# Side-chain preferences of a minibinder against a GNAT family N-acetyltransferase

The target, a GNAT family N-acetyltransferase from the Rhizobium/Agrobacterium group, has the sequence: MPIIYRRMTRDEALQSADIIVQAYAKQPWHEEWSTQNAIFRIDELTTTPMCLAVAAFDKERPIGFAFGLPHTSVMGRGIHVAEIAIRPQHQRSGIGSRLLNRLEEEARIMGYVHVWLVSRSTGGVAEYYKSNDYQQSEKLCVYSKKLT

The starting binder, of 83 residues, has the sequence: GERWSLEVRERGDYIFISLTLRLAPGADLKEARARIKEEGERIRAAMEARGDVKLLVASLDYLKRRNEFTAFFLFRLLDPRRR

Structure prediction before any mutation:
């Protein structure tokens, strides 16, 4: 059976939180996510107005997903890819690229003219985005502050 | 020392339940896991006995940074004409 790429419902997304846990535990992220926090992240995304949620399905089982949120900027109406994750056993098989392409196409149909995301600046992930016509920012970085 | 906490949140048609067991340094992880699993199963059974929820997610995670287990449950409220 081929992999099916389509929009995912909120229930489907909430039931797929283990994809975040599994995907971000591995190289290059090495993040210790609880299922609870993964669910909270998906709940935040799927209750945001105009959230665009797409997923890759293998026999109705989600194996990867991407969430986009509207982000208007000087470039016009844009979409921020807030999360994209694929189960480790399906990584490096072209699924990530197809999933991103589906999200971009959905966004283009909805009238968005720009897509952006935050990722690693080097390594295979960075090379992937560069080879797919993404430009790395030269002037912007991410700042964070712990509030506890 | 060892601390238990229980958090229940209802948001829209969903109920989120977190039972957390924070361990003392050097605690027996297998023993602690068994204890929180048992308590989590009792919570799940109580929720299912309501008859108006569907379980969507159940998990038991150990977070090394915090030395704690969390049994987490997500239920969706069924629509049995509650109005």
């Amino acid at each position: 059976m081929p992999i099916i790429y389509r929009r995912m419902t909120r229930d489907e997304a909430l039931q797929s939180a283990d994809i975040i846990v599994q995907a971000y535990a591995k190289q290059p992220w090495h993040e210790e996510w609880s299922t609870q926090n993964a669910i909270f992240r998906i709940d935040e995304l799927t209750t945001t107005p105009m959230c665009l949620a797409v997923a890759a399905f293998d026999k109705e089982r989600p194996i990867g997903f991407a969430f986009g949120l509207p982000h208007t900027s000087v470039m016009g109406r844009g979409i921020h890819v807030a999360e994209i994750a694929i189960r480790p056993q399906h990584q490096r098989s072209g699924i990530g690229s197809r999933l991103l392409n589906r999200l971009e196409e959905e966004a283009r149909i909805m009238g968005y003219v720009h897509v952006w995301l935050v990722s690693r600046s080097t390594g295979g992930v960075a090379e992937y985005y560069k080879s797919n016509d993404y430009q790395q920012s030269e002037k912007l970085c991410v700042y964070s502050k712990k509030l506890t | 020392g060892e601390r238990w906490s229980l958090e229940v949140r209802e948001r829209g048609d969903y109920i989120f339940i977190s039972l957390t067991l924070r361990l003392a340094p050097g605690a027996d992880l297998k023993e602690a896991r068994a204890r929180i699993k048992e308590e989590g199963e009792r919570i799940r059974a109580a929720m299912e006995a309501r008859g108006d929820v569907k379980l969507l997610v159940a998990s038991l995670d150990y977070l090394k940074r915090r030395n704690e287990f969390t049994a987490f449950f997500l239920f969706r409220l069924l629509d049995p004409r509650r109005r």

The site is largely helical. One stretch of the target presents Arg10, Asp11, Leu14 and Gln15, and another presents Thr35, Gln36, Ile39, Phe40, Asp43 and Thr47, preceded by a loop carrying Glu32, Trp33 and Ser34. The binder meets this surface with four strands and a loop. All structures and binding outcomes described here come from computation rather than measurement.

Each design applies its substitutions to the running best, initially the starting binder, and is compared with it.

## The edges of the interface

In the presence of Tyr62Phe, predicted binding to the target appears unaffected. This third-strand residue only grazes the target's Glu32 with or without its hydroxyl, which suggests that the group has little to do at the interface. The substitution is not retained.

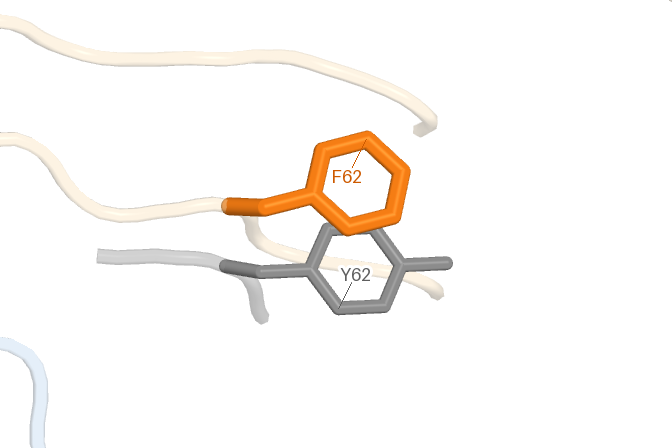
Tyr62Phe, with no target residue near enough to draw; close-ups show the old side chain in gray, the new one in orange and target residues in blue. Throughout, dashed lines are the polar contacts of just the one model drawn; the text counts only contacts that most of the models share.

The Arg11Lys mutant is expected to bind the target about as well as the running best does. On the first strand, arginine forms a salt bridge with the target's Asp43 and a hydrogen bond to its Thr47. Lysine keeps only the salt bridge, so the hydrogen bond seems dispensable. Arginine stays in place.

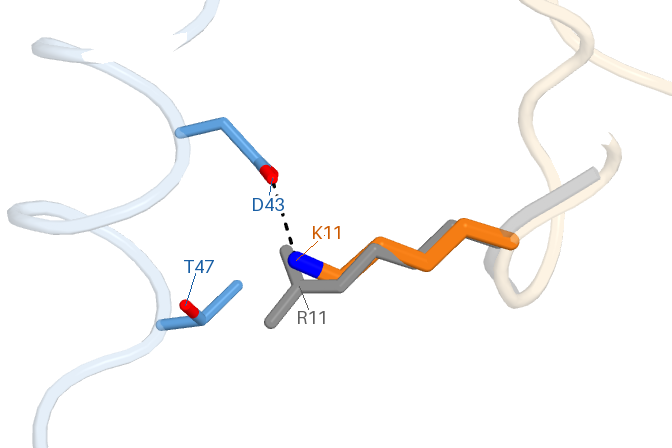
Arg11Lys with the target's Asp43 and Thr47.

## The face of the sheet

Following Tyr14Phe and Val57Tyr, the binder is predicted to bind far more weakly. Tyr14, on the second strand, lies against the target's Arg10 and Leu14 and hydrogen-bonds to its Asp11, while Val57, on the third, rests on the target's Ile39. The variant has no reliably modelled placement, so its contacts cannot be read. The missing hydroxyl, crowding by the new ring, or both could be responsible, and neither change is kept.

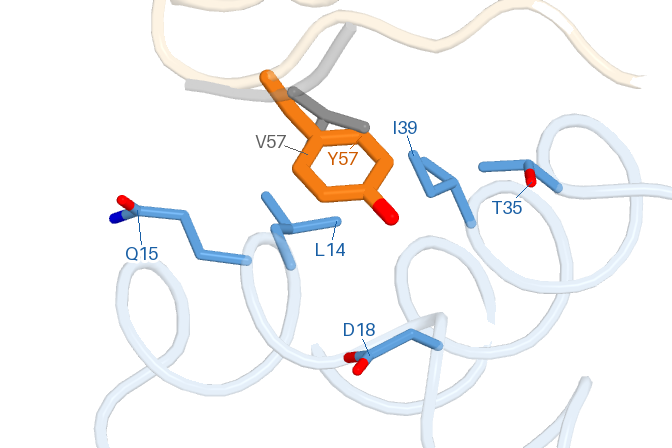
Val57Tyr with the target's Leu14, Gln15, Asp18, Thr35 and Ile39.

For Ser18Ala with Phe72Val, computed binding is higher. Second-strand position 18 gives up a hydrogen bond to the target's Gln36 and now only brushes it. On the fourth strand, the phenylalanine that covered the target's Gln36, Ile39 and Phe40 becomes a valine touching its Thr35. The binder's Phe16 gains packing against Gln36, and its Asp61 against Thr35. Smaller side chains may let the sheet settle more comfortably on the helix, although neither substitution can be credited alone. Both enter the running best.

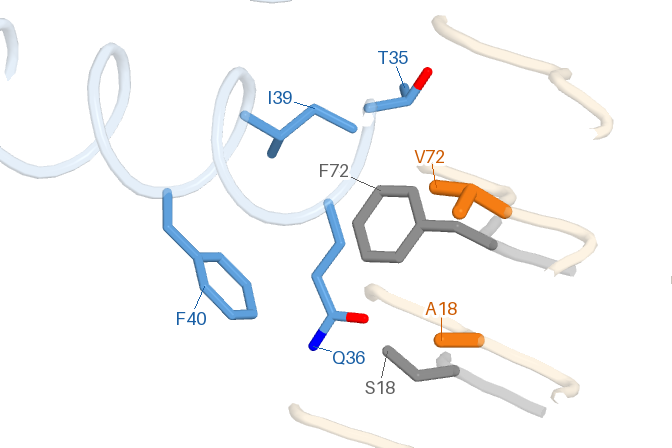
Phe72Val and Ser18Ala with the target's Thr35, Gln36, Ile39 and Phe40.

The Arg76Glu variant is predicted to bind worse and is dropped. Arg76, on the fourth strand, forms a salt bridge with the target's Asp11. Glutamate puts a negative charge beside that carboxylate instead, so the loss of a favorable charge pair is the likely cause.

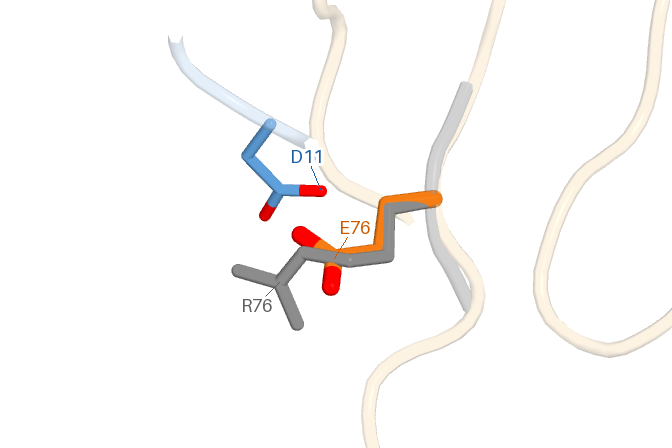
Arg76Glu with the target's Asp11.

The effect of Leu74Ala on predicted binding is positive. The fourth-strand leucine contacts the target's Leu14 and Ile39, whereas alanine scarcely reaches Ile39. The binder's Phe16 shifts its packing from the target's Gln36 and Phe40 to its Leu14 and Asp43, and the binder's Tyr14 gains packing against the target's Asp11. A small residue here seems to leave room for these aromatic rings to seat themselves. Ala74 is carried forward.

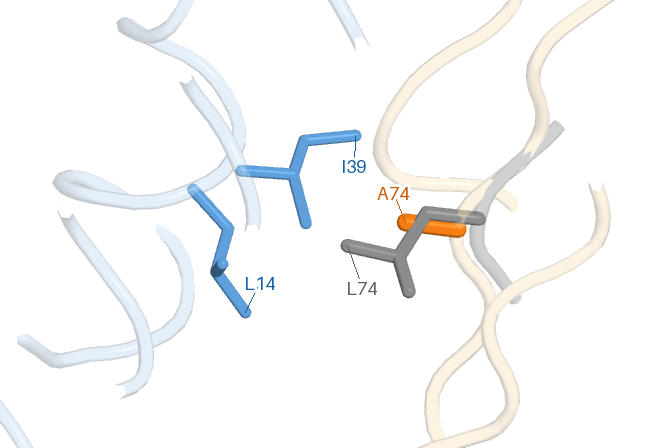
Leu74Ala with the target's Leu14 and Ile39.

In the presence of Arg11Pro and Leu56Ala, modelled binding appears greatly diminished. Proline loses the salt bridge to the target's Asp43, retains only glancing contact with it and Arg10, and is generally ill suited to a strand. Third-strand Leu56 spans the target's Asp11, Leu14 and Gln15, but alanine reaches only Gln15. The binder's Tyr14 also loses its packing on the target's Arg10. New salt bridges from the binder's Arg9 and Asp13 evidently do not compensate. The damage cannot be apportioned, and both substitutions are discarded.

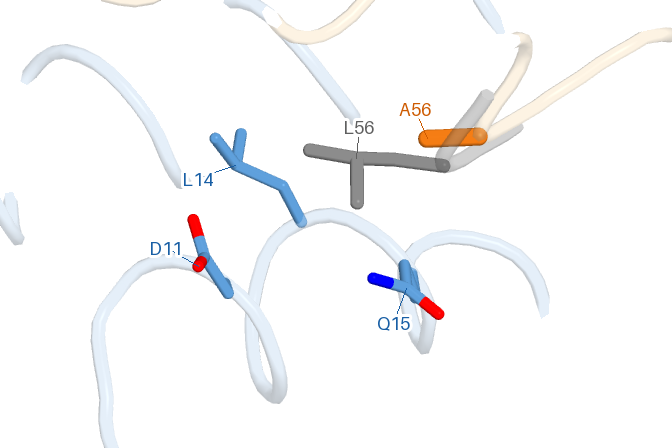
Leu56Ala with the target's Asp11, Leu14 and Gln15.

The Phe16Ile mutant is predicted to bind far less avidly than the running best. From the second strand, phenylalanine bridges both helical stretches of the target, touching Leu14, Ile39 and Asp43. Isoleucine keeps the latter two and adds Phe40, but lets go of Leu14. On the first strand, the binder's Glu7 trades a hydrogen bond to the target's Gln36 for packing on Phe40, and its Arg9 gains salt bridges to the target's Asp43 and Glu44. The reach and flat face of the ring seem to matter more than these additions, and Phe16 remains.

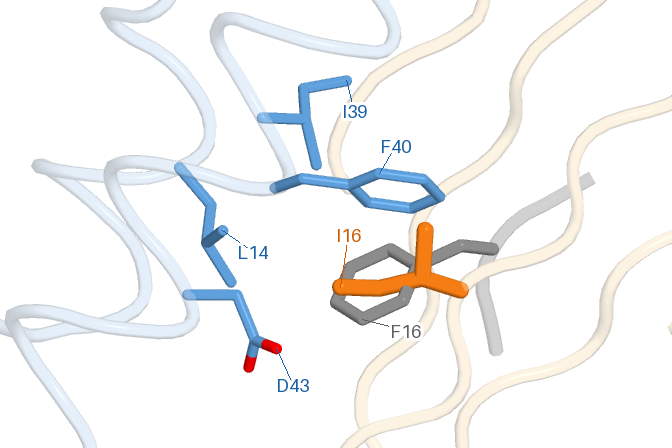
Phe16Ile with the target's Leu14, Ile39, Phe40 and Asp43.

Following Phe16Tyr and Arg76Asn, the binder is expected to bind more weakly. Tyrosine preserves the ring's contacts and adds a hydrogen bond to the target's Asp43. Asparagine replaces both the salt bridge and the packing on the target's Asp11 with a hydrogen bond. The lost charge is a plausible cause, given the glutamate result, but the tyrosine's own effect is not isolated. Neither is adopted.

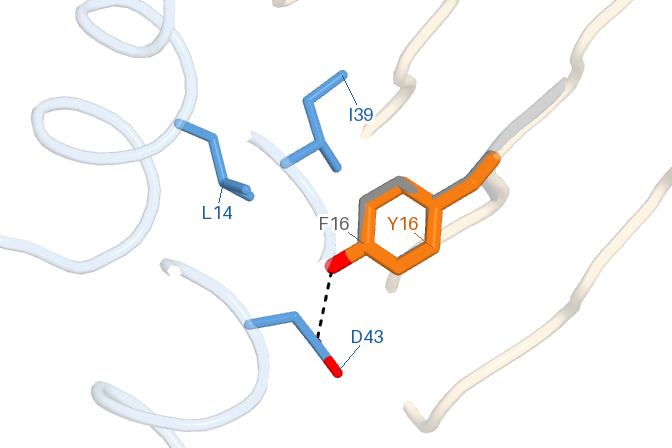
Phe16Tyr with the target's Leu14, Ile39 and Asp43.

## The contacts around the target's Thr35

For Asp61Glu, computed binding is essentially steady. Both acids, projecting from the third strand, pack against the target's Thr35 and hydrogen-bond to its side chain and backbone. The longer glutamate also touches the target's Ser34, to no evident benefit. Either length appears able to supply the hydrogen bonds, and aspartate is retained.

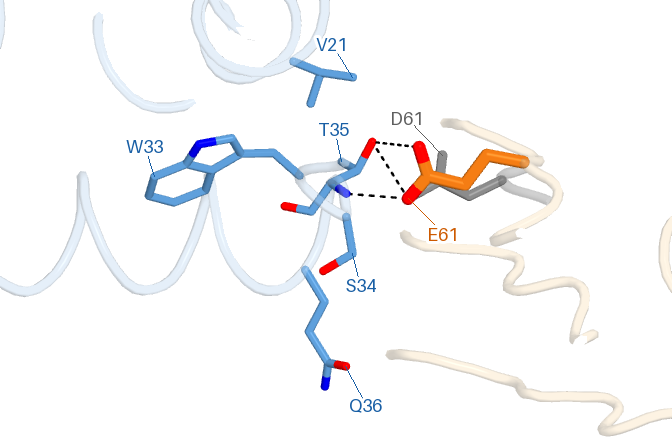
Asp61Glu with the target's Val21, Trp33, Ser34, Thr35 and Gln36.

The Ser59Tyr variant binds worse in the prediction and is set aside. The third-strand serine both touches and hydrogen-bonds to the target's Thr35, whereas tyrosine only packs there. The binder's Arg65 also loses a backbone hydrogen bond to the target's Glu32, although its Arg9 and Arg11 gain contacts with the target's Asp43. The large ring probably holds its hydroxyl too far out and may nudge the binder away from the target's loop.

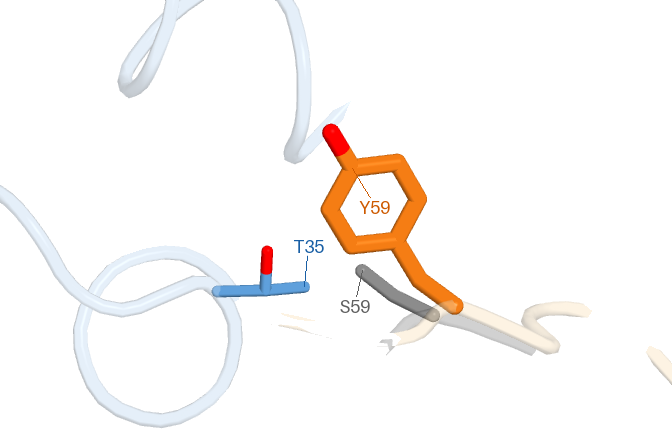
Ser59Tyr with the target's Thr35.

## The patch around the target's Asp11

The predicted effect of Tyr14Asp on binding is strongly negative. Tyrosine lies across the target's Arg10, Asp11 and Leu14 and hydrogen-bonds to Asp11, while aspartate offers only a salt bridge to Arg10. The binder's Leu56 and Arg76 lose packing on this patch too, and Arg76 ends up near the like-charged Arg10 of the target. The tyrosine seems to organize a cluster that an ion pair cannot replace, and it is kept.

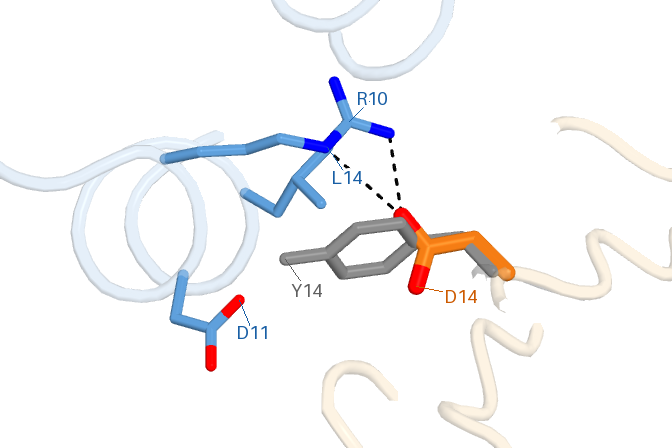
Tyr14Asp with the target's Arg10, Asp11 and Leu14.

In the presence of Arg76Gln, computed binding appears sharply diminished. Glutamine hydrogen-bonds to the target's Asp11 but lacks arginine's salt bridge and packing, and the binder's Leu56 loses contact with the same aspartate. Every replacement tried at position 76 removes the positive charge and accompanies a predicted loss, which argues that the charge matters. The contacts do not explain why glutamine costs more than glutamate did in an earlier background. Arg76 stays.

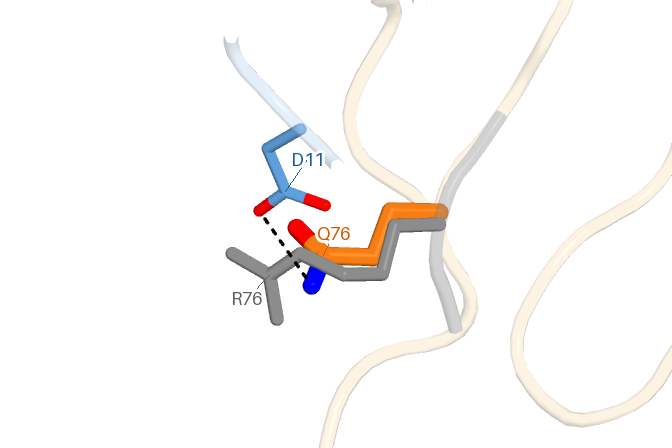
Arg76Gln with the target's Asp11.

## Packing along the helices and the adjoining loop

The Thr70Met mutant should, by prediction, bind more avidly than the running best. The fourth-strand threonine has no consistent contact with the target, whereas methionine reaches the target's Gln36. The binder's Asp61 loses its packing on the target's Thr35 but keeps its hydrogen bonds. The long, flexible side chain probably covers surface that threonine leaves unused. Met70 joins the running best.

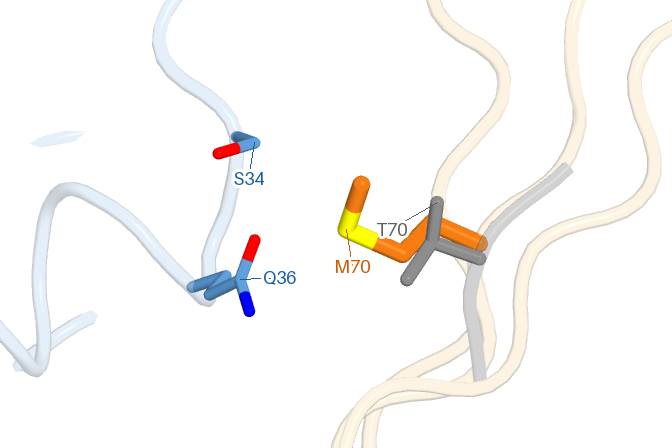
Thr70Met with the target's Ser34 and Gln36.

Following Tyr14Asp and Lys54His, predicted binding is far weaker. Aspartate again exchanges the tyrosine's contacts for a salt bridge to the target's Arg10, and it now also sits near the target's negatively charged Asp43. The binder's Phe16 loses the target's Leu14, and its Arg76 again loses packing on Asp11 and approaches Arg10. Third-strand Lys54 only skims the target's Asp11, and histidine makes no lasting contact. Since Tyr14Asp alone produced a large predicted loss, it is the likelier cause. Both are rejected.

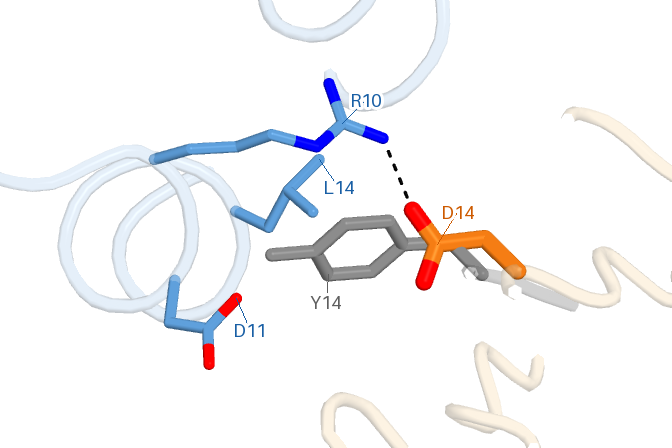
Tyr14Asp with the target's Arg10, Asp11 and Leu14.

For Ala74Val, modelled binding is lower. Valine packs against the target's Ile39, which alanine hardly touches, but the binder's Val57 loses that same residue and its Phe16 loses the target's Leu14. As with the original leucine, bulk at position 74 appears to make its own contact at the expense of its neighbors. Alanine remains.

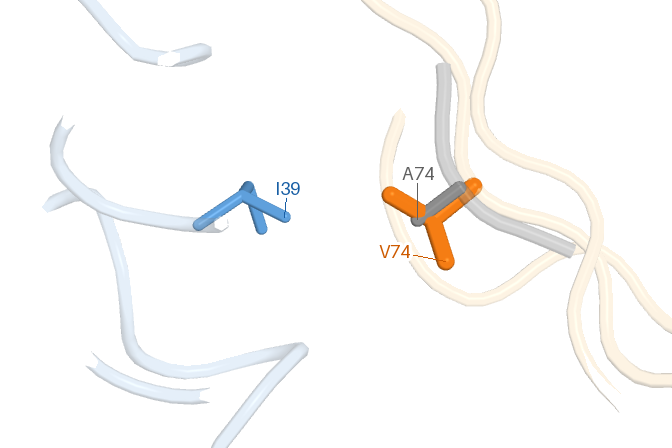
Ala74Val with the target's Ile39.

The variant combining Arg9Trp and Val57Ala is predicted to bind much worse and is not kept. On the first strand, tryptophan preserves arginine's packing on the target's Phe40 and adds its Gln36, but removes a positive charge. Alanine at position 57 abandons the target's Ile39 and only brushes its Leu14 and Gln15. A gap over Ile39 is a reasonable explanation, although the tryptophan may contribute.

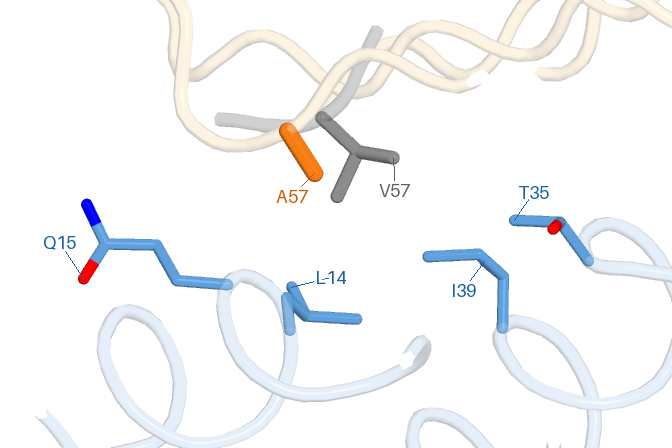
Val57Ala with the target's Leu14, Gln15, Thr35 and Ile39.

The effect of Leu63Ser on computed binding is negative. Leucine, at the end of the third strand, rests on the target's Glu32 and Ser34. Serine hydrogen-bonds to Glu32 instead, while the binder's Lys64 and Arg65 both lose their backbone hydrogen bonds to it. The leucine's packing may hold the binder's loop in position for these bonds, and it is retained.

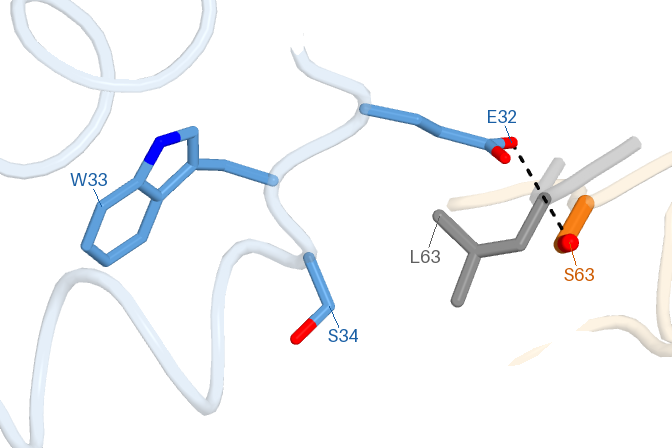
Leu63Ser with the target's Glu32, Trp33 and Ser34.

## What the target asks of a binder

The best design overall carries Ser18Ala, Thr70Met, Phe72Val and Leu74Ala. It is predicted to bind far better than the starting binder, with a confidently modelled interface.

Its sequence is: GERWSLEVRERGDYIFIALTLRLAPGADLKEARARIKEEGERIRAAMEARGDVKLLVASLDYLKRRNEFMAVFAFRLLDPRRR

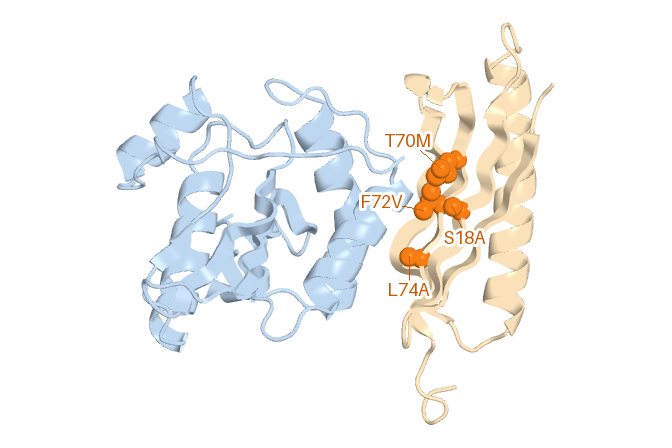
The whole final complex, with the target in pale blue, the binder in pale orange and side chains that differ from the start as orange spheres.

The predictions favor aromatic rings on the binder's second strand: Tyr14 over the target's Arg10, Asp11 and Leu14, and Phe16 spanning its Leu14, Ile39, Phe40 and Asp43. They also favor a positive charge at binder position 76, opposite the target's Asp11. The binder's Leu56 and Val57 appear to complete this core, although they were changed only alongside other residues.

Around the target's Thr35 and Gln36, the predictions favor a small hydrogen-bonding residue at binder position 59 and a long nonpolar one at 70, and accept either acid at 61. Leucine at 63 suits the target's loop, and either arginine or lysine at 11 serves its Asp43. Small side chains are preferred at binder position 74 and, as a pair, at 18 and 72.

The predictions argue against adding bulk at binder positions 59 and 74, removing the rings at 14 and 16 or the charge at 76, and giving up broad packing for an isolated polar contact. A side chain appears most useful against this target when it makes its own contacts while leaving those of its neighbors intact.